The target is a peptidase S26 domain-containing protein from Rhodanobacteraceae.

Target sequence: MAIAWIALIESVGAFVHLGYDPQVTRCLPWRVYAINQQRPDVVEAGRIYVYRARHIPLMRDGASVIKYAAAVAGDRIHVDSKGISINGRYWGPLNPSVMEKGNVGVSDVTKDYTVPVGHVLMLGTEPRSWDGRYWGLLKTSQIFAKARPLW

Starting binder sequence: GHLSQHELTEMTFEEMADTFILVAKKKGDKEAIKLLKKLKKAGASEETIKAVAKVIKKMYDKYVEDDDYTENDMEALEEVRAR

This is the structural model for those sequences.
């Protein structure tokens, strides 16, 4: 049912989009994605989305970037020298070489906060991901598509 | 290296098929060319999209040791879009 519905939507032309990540280093482990460009009504934690970068250090404004929505409004975020945790559950470490390139120190990112309404924490799973553990929260209005990995 | 947060490249099904047909031609991969052309002709569906992704994965696994492989992917896309 869902597979047939997705195939029907994707075969209607303008909604049949794919994403390709050609980079040597990636934020997620996949290279090819099916992209649904219908903007999601609700951003769900644990799902993969594509956003337009805006006012993010070291990012071209308008770049299409793919990551997990790791935390949503109401979730509690803790960052310390050992890494980032969400609602008391450890997600992953800080990467010193990423921090050096981003010109951020541990004291710049060490904090506790609750994700406010209209915001989302975007994280990648790969070691060199430049993401919200360093530059903070994304406005949910910047998300324009849902993605599913294919390879 | 670069920070891994860089741009995802969006493509239509036809663009992706054409791009990787061209990459396969540059690598002399006759089997990949044949498969991708067949999948392009069949049109976008869940089955054909997954099959194209599998061919791309097999090509990546086969050619990843080539220094210029990912550059060839983006050059091929630009060529396809120039048509």
């Amino acid at each position: 049912m869902a597979i047939a519905w997705i195939a029907l939507i994707e075969s209607v032309g303008a909604f049949v989009h794919l994403g390709y990540d050609p980079q040597v280093t990636r934020c997620l482990p996949w290279r090819v994605y099916a992209i649904n460009q219908q903007r999601p009504d609700v951003v769900e934690a644990g799902r993969i989305y594509v956003y337009r970068a805006r006012h993010i250090p070291l990012m071209r404004d308008g770049a299409s970037v793919i990551k997990y929505a790791a935390a949503v409004a109401g979730d509690r975020i803790h960052v310390d020298s050992k890494g980032i945790s969400i609602n008391g559950r450890y997600w992953g470490p800080l990467n010193p070489s990423v921090m050096e390139k981003g010109n951020v120190g541990v004291s710049d990112v060490t904090k506790d906060y609750t994700v406010p309404v209209g915001h989302v924490l975007m994280l990648g799973t790969e070691p060199r991901s430049w993401d919200g553990r360093y530059w903070g929260l994304l406005k949910t209005s910047q998300i324009f598509a849902k993605a599913r990995p294919l390879w | 290296g670069h920070l891994s947060q860089h741009e995802l490249t969006e493509m239509t099904f036809e663009e992706m098929a054409d791009t990787f047909i061209l990459v396969a031609k540059k690598k002399g991969d006759k089997e990949a060319i044949k498969l991708l052309k067949k999948l392009k002709k069949a049109g976008a569906s869940e089955e054909t999209i997954k099959a194209v992704a599998k061919v791309i994965k097999k090509m990546y696994d086969k050619y990843v040791e080539d220094d210029d492989y990912t550059e060839n992917d983006m050059e091929a896309l630009e060529e396809v879009r120039a048509r």

All structures and outcomes here come from computed predictions, not from measurements of binding.

## Candidate 1

Binder M11, in the strand, makes a backbone hydrogen bond with target L18 and rests against target Y20. What does M11T do?

Prediction: The modelled interface deteriorates, so the starting design remains the current lead. No reliable bound arrangement emerges. Threonine may be too short to cover Y20 as methionine does.

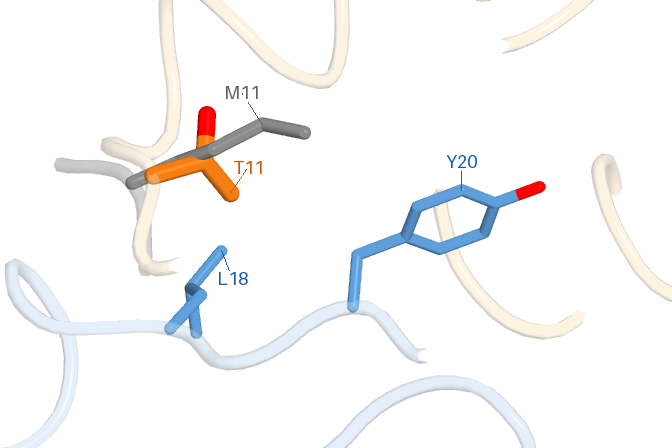
M11T beside target L18 and Y20, with the old side chain gray, the new one orange and target residues blue. Dashes in these pictures mark polar contacts in a single prediction; some don't hold up in repeat predictions, and the text doesn't count them.

## Candidate 2

In the third helix, binder I49 touches target L18. How does the more polar I49T fare?

Prediction: It is predicted to be tolerated, without benefit, and is not kept. T49 touches target L18 and F15, suggesting that a smaller branched residue suffices.

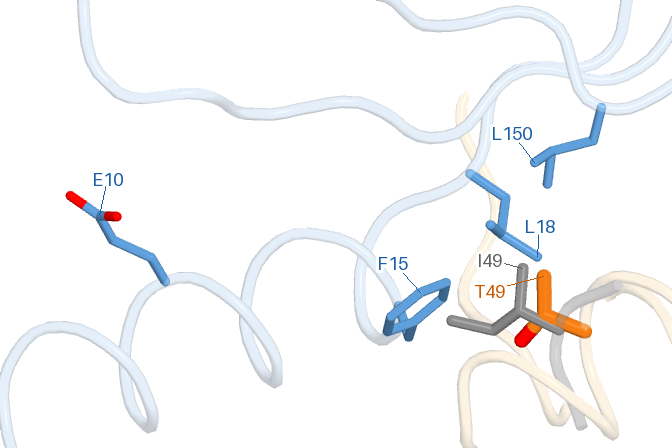
I49T near target F15, L18 and L150.

## Candidate 3

In the binder's N-terminal loop, L3 contacts target L58, V98, K101 and W130, while S4 meets target T25 and R26 and bonds to R128 through the backbone. What follows from L3Q with S4T?

Prediction: Modelled binding is about the same, and the current lead stays. Q3 retains only W130, and T4 grazes target L58 and R60. The loop's original contacts apparently contribute little.

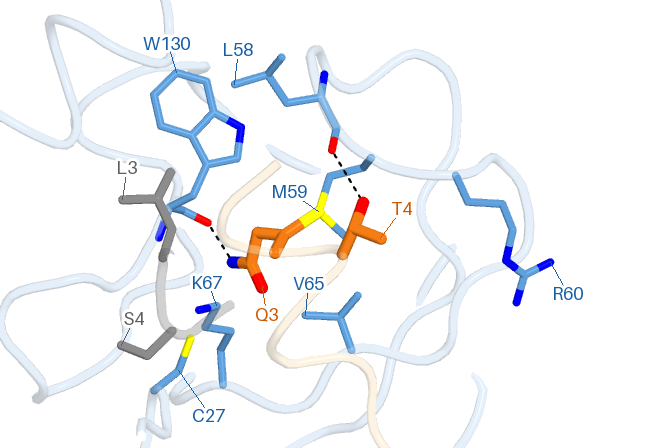
L3Q and S4T near target L58, R60 and W130, with the old binder overlaid on the new pose.

## Candidate 4

Binder L8, just before the strand, nestles among target G19, Y20, D21, Y33, V50, S64 and I66. Binder F20, in the first helix, touches target Y20. How do L8K and F20R fare together?

Prediction: The pair is predicted to bind far more weakly and is dropped. The binder has no dependable placement. Both mutations put charge against largely hydrophobic surfaces, so either could be responsible.

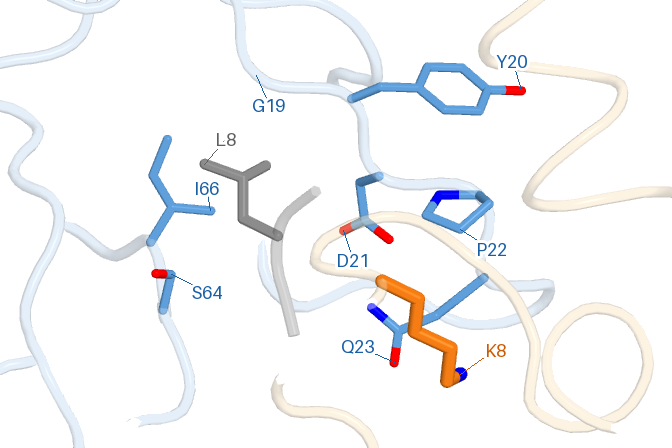
L8K, overlaid on the earlier pose, near target Y20, S64 and I66.

## Candidate 5

Binder strand residue E10 forms a salt bridge with target R52, hydrogen bonds with Q37 and S64, and a contact with F144. Binder A53, in the third helix, touches target V32. What do E10W and A53F do?

Prediction: They are predicted to diminish binding greatly and are discarded. No convincing complex forms in the model. Lost polar bonds, crowding by the rings, or both may be the cause.

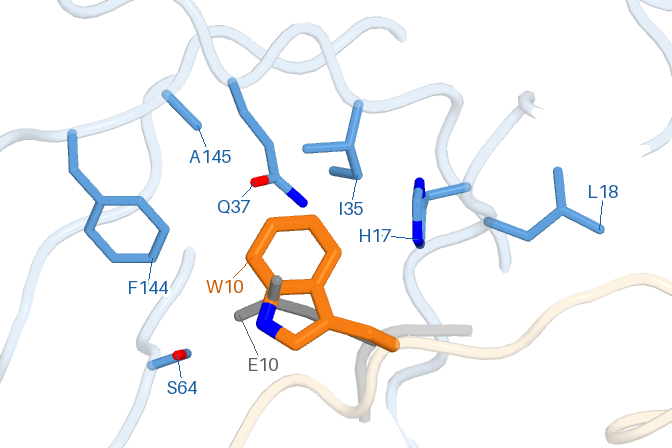
E10W among target Q37, S64 and F144.

## Candidate 6

Binder T9 pairs its strand backbone with that of target Y20. What is the effect of T9V?

Prediction: This candidate is predicted to bind better and becomes the current lead. V9 keeps the hydrogen bond and adds contact with target P22, while binder F13 gains a backbone bond to target V16. Replacing a hydroxyl with a methyl probably suits the nonpolar proline ring while preserving a strand-friendly shape.

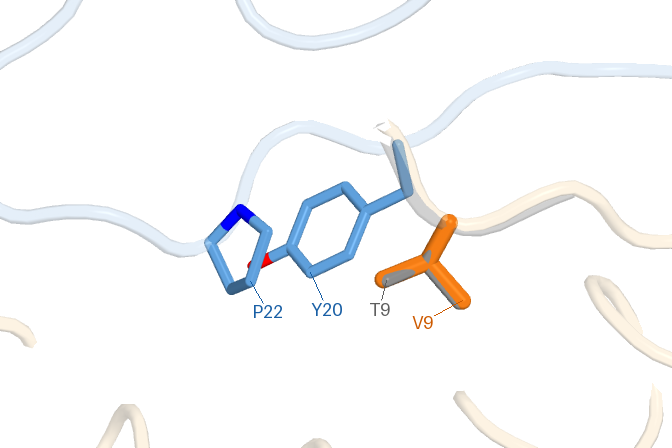
T9V beside target Y20 and P22.

## Candidate 7

At the strand's end, binder T12 lies against target A14. How does T12M affect binding?

Prediction: It is predicted to be severely damaging, and T12 stays. With no credible docked structure, the reason is uncertain, but a long side chain may not fit this close to the target.

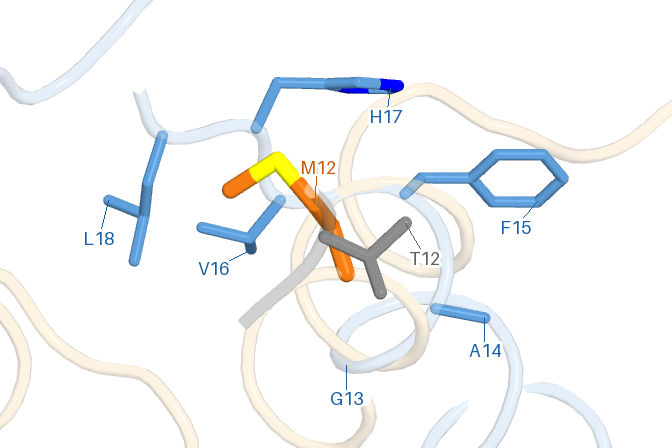
T12M, overlaid on the earlier pose, along target G13 to L18.

## Candidate 8

Binder loop residue E7 forms a salt bridge with target R60 and touches A63, while binder A53 meets target V32. What happens with E7D and A53L?

Prediction: The candidate is predicted to bind worse and is set aside. D7 keeps both contacts and bonds to the target S64 backbone, while L53 adds target L150 and W151. However, binder H6 loses target S129 and W130. That loss may outweigh the gains, though neither mutation can be singled out.

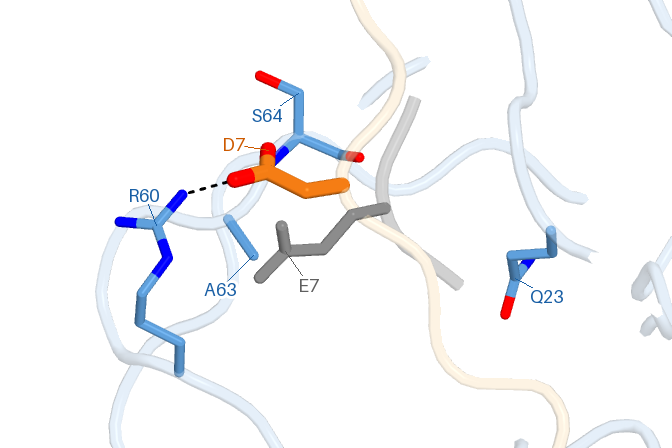
E7D near target R60, A63 and S64.

## Candidate 9

The binder's terminal G1 has no steady contact with the target. What does G1W bring?

Prediction: Weaker binding is predicted, so glycine stays. W1 reaches target S97, V98 and R128, but binder H6 loses its hydrogen bond and packing with target W130. The ring may pull the loop out of a more useful position.

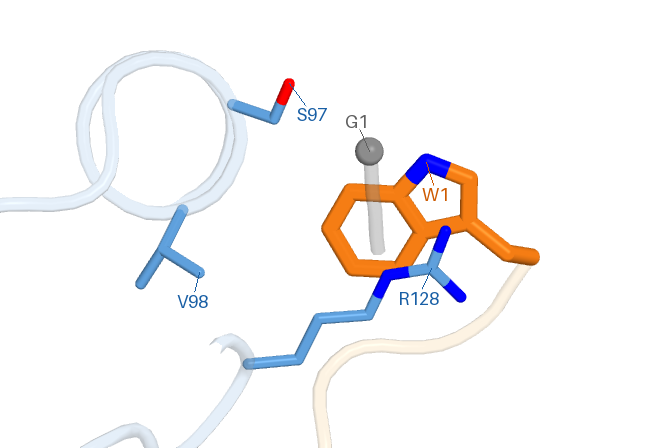
G1W near target S97, V98 and R128, with the old binder overlaid on the new pose.

## Candidate 10

Binder F13 opens the first helix, bonding to the target V16 backbone and leaning on L18. How does F13I compare?

Prediction: The modelled interface deteriorates, and F13 is retained. I13 only brushes L18, and the V16 bond disappears, as do the binder H6 bond to target W130 and the binder M16 contact with target V32. The aromatic ring probably helps seat this helix.

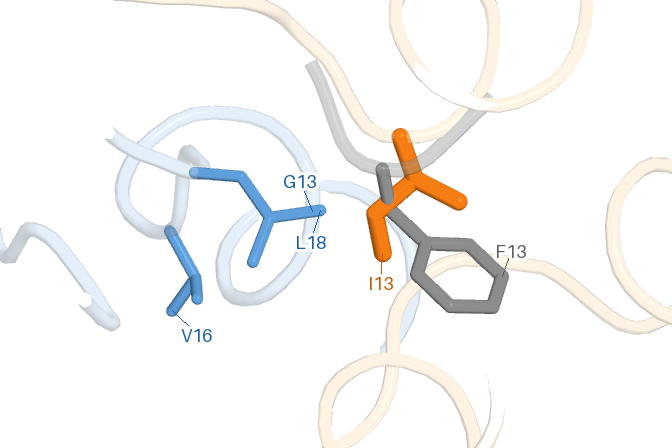
F13I beside target G13, V16 and L18.

## Candidate 11

Binder F20 contacts target Y20, and binder loop residue A44 contacts target V16. What results from F20Y with A44T?

Prediction: The pair is predicted to diminish binding and is not adopted. Both contacts become marginal. Binder A53 gains a hydrogen bond to target W151, but binder F13 loses target V16 and L18, and binder M16 loses target V32. Extra bulk and polarity at either site may shift the first helix.

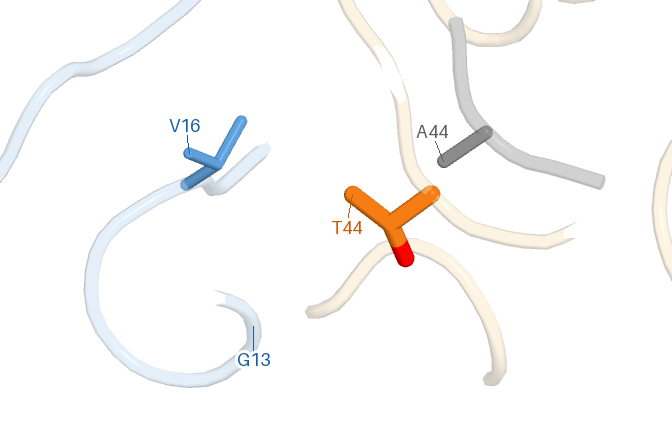
A44T near target G13 and V16.

## Candidate 12

In the first helix, binder E14 sits against target G13. Does E14A matter?

Prediction: Expected binding is essentially unchanged, and the current lead stays. The new alanine makes a backbone hydrogen bond with G13, and the glutamate side chain appears dispensable.

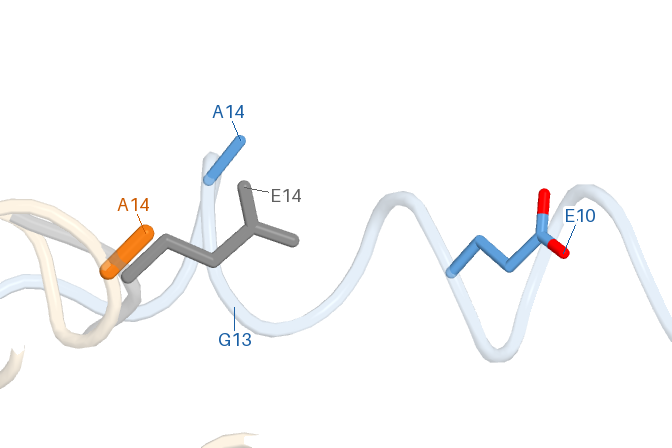
E14A near target E10, G13 and A14.

## Candidate 13

Binder L8 fills the site lined by target Y33, V50 and I66 and bonds to the S64 backbone. In the fourth helix, binder D73 touches and hydrogen-bonds to target Y20. What do L8G and D73H do?

Prediction: This candidate is predicted to bind far worse and is dropped. Its position on the target is unresolved. Emptying the leucine's site is a plausible cause, although H73 may contribute.

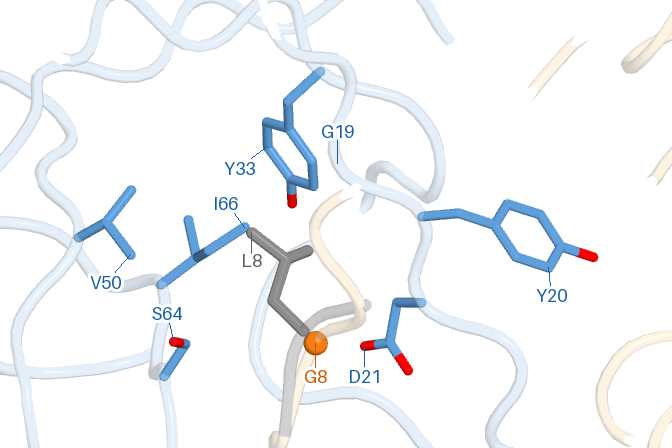
L8G among target Y20, Y33, V50 and I66.

## Candidate 14

Binder F20 meets target Y20, while binder K54, in the third helix, lies against target W151. How does F20L with K54I fare?

Prediction: The modelled interface deteriorates sharply, and neither mutation is kept. No trustworthy pose is available to explain why. Lost aromatic packing is one possibility, but it cannot be separated from the effect of K54I.

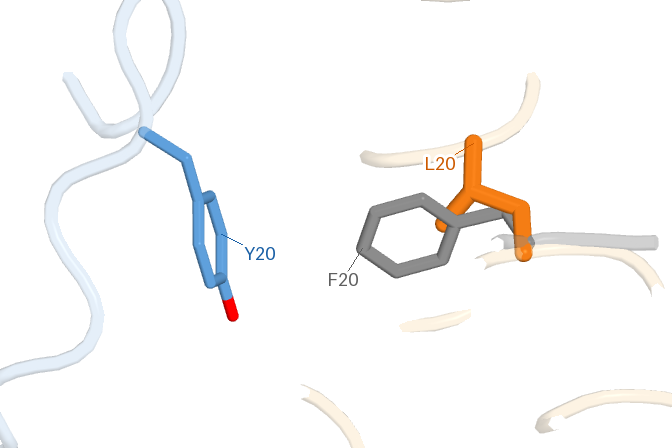
F20L beside target Y20.

## Candidate 15

On the third helix, binder K50 touches target L150 near the like-charged R148, and binder A53 touches target V32. What follows from K50R and A53Y?

Prediction: Much weaker binding is predicted, leaving the current lead in place. R50 bonds to the L150 backbone and reaches target W151 but remains near R148. Y53 spreads over target R31, V32 and W151, while binder Y60 loses R31 and binder F13 loses its bond to target V16. The new tyrosine may act as a wedge, though it is not tested alone.

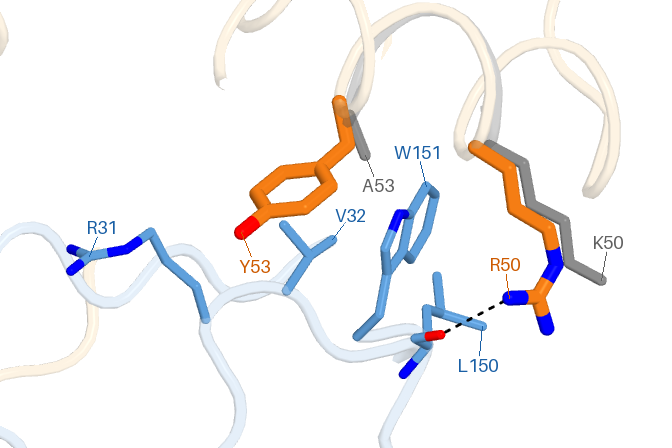
A53Y and K50R near target R31, V32, L150 and W151, with the old binder overlaid on the new pose.

## Candidate 16

Binder loop residue Q5 skims target Q23 and L58, and binder D73 hydrogen-bonds to target Y20. What happens with Q5P and D73F?

Prediction: Together they are predicted to boost binding greatly, and both join the current lead. P5 settles against target L58 and M59, and binder S4 gains target M59 and R60. F73 gives up the hydrogen bond but covers target Y20 and P22, while binder M74 loses P22. Better hydrophobic packing at either site could explain the gain.

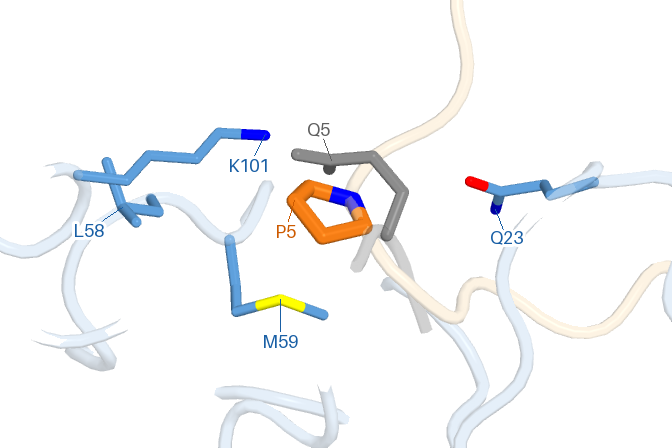
Q5P near target Q23, L58 and M59.

## Candidate 17

Binder P5 now rests on target L58 and M59. What does P5Y do?

Prediction: It is predicted to be advantageous and is carried forward. Y5 contacts target L58, K101 and W130 and hydrogen-bonds to the R128 backbone. Elsewhere, binder I49 gains target L150, and binder K50 no longer sits near target R148. Tyrosine's reach probably lets it combine broad packing with a polar anchor.

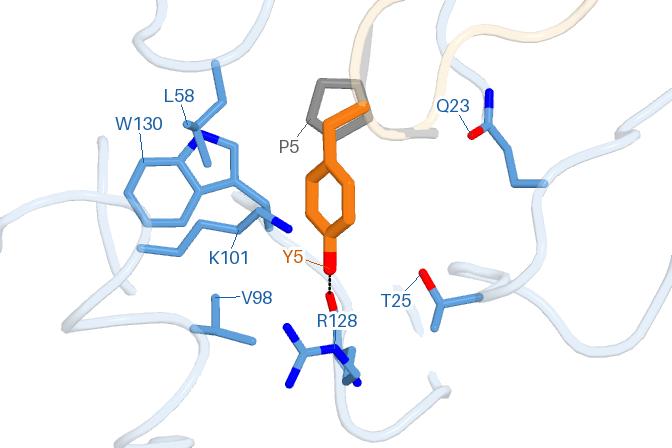
P5Y among target L58, K101, R128 and W130.

## Candidate 18

Binder loop residue S4 touches target M59 and makes hydrogen bonds with target Q23 and the R60 backbone. How does S4F fare?

Prediction: The candidate is predicted to bind more weakly, so serine stays. F4 scarcely reaches Q23, and binder M11, T12 and F13 lose contact with target Y20, A14 and G13, respectively. A small hydroxyl-bearing residue seems to suit this position, consistent with the tolerated candidate containing S4T.

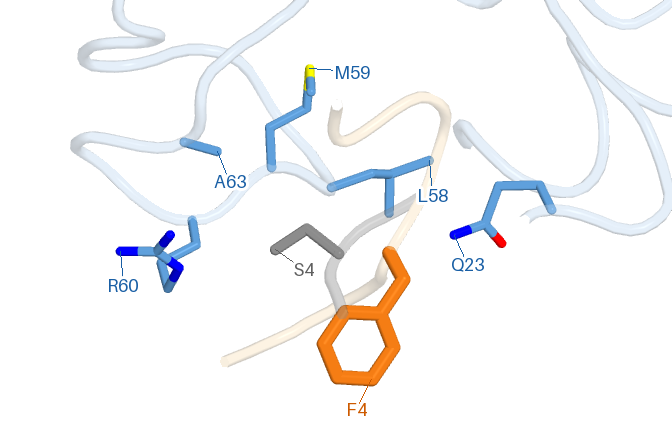
S4F near target Q23, M59 and R60.

## The resulting design

The best design overall carries Q5Y (by way of proline), T9V and D73F. It is predicted to bind far more tightly than the start, with a confidently modelled interface.

Final binder sequence: GHLSYHELVEMTFEEMADTFILVAKKKGDKEAIKLLKKLKKAGASEETIKAVAKVIKKMYDKYVEDDDYTENFMEALEEVRAR

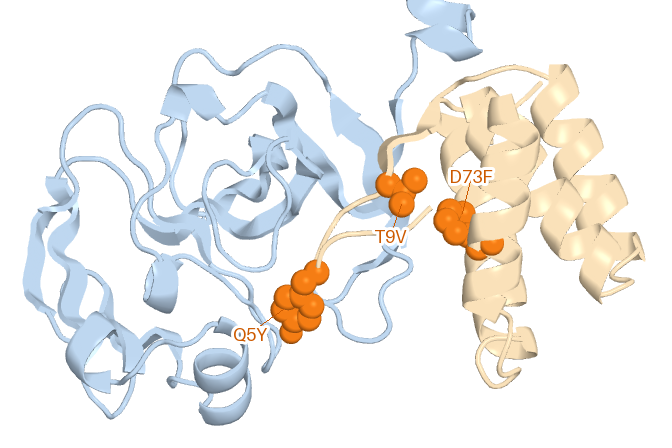
The whole final complex, with the target pale blue, the binder pale orange and side chains that differ from the start as orange spheres.

## What this target wants

The predictions favor a binder strand that pairs with the backbone of target L18 and Y20. In and around that strand, they favor leucine at binder position 8 for the hydrophobic site, valine at 9, methionine at 11, compact threonine at 12 and phenylalanine at 13. Binder E10 complements target R52, though it and L8 are changed only alongside other mutations.

In the binder's loop, the models prefer a small polar residue at 4, tyrosine at 5, and H6 against target W130. On the helices, they favor binder F20 and F73 around target Y20, and small A53 facing target V32, again on evidence from paired mutations. Binder positions 14 and 49 tolerate the smaller residues tried.

The predictions disfavor bulky residues at binder positions 1, 4 and 12, and combinations that enlarge A53, replace F20, or put charge or glycine at 8. Extra local contacts are not expected to help when they unseat the binder's loop or helices elsewhere.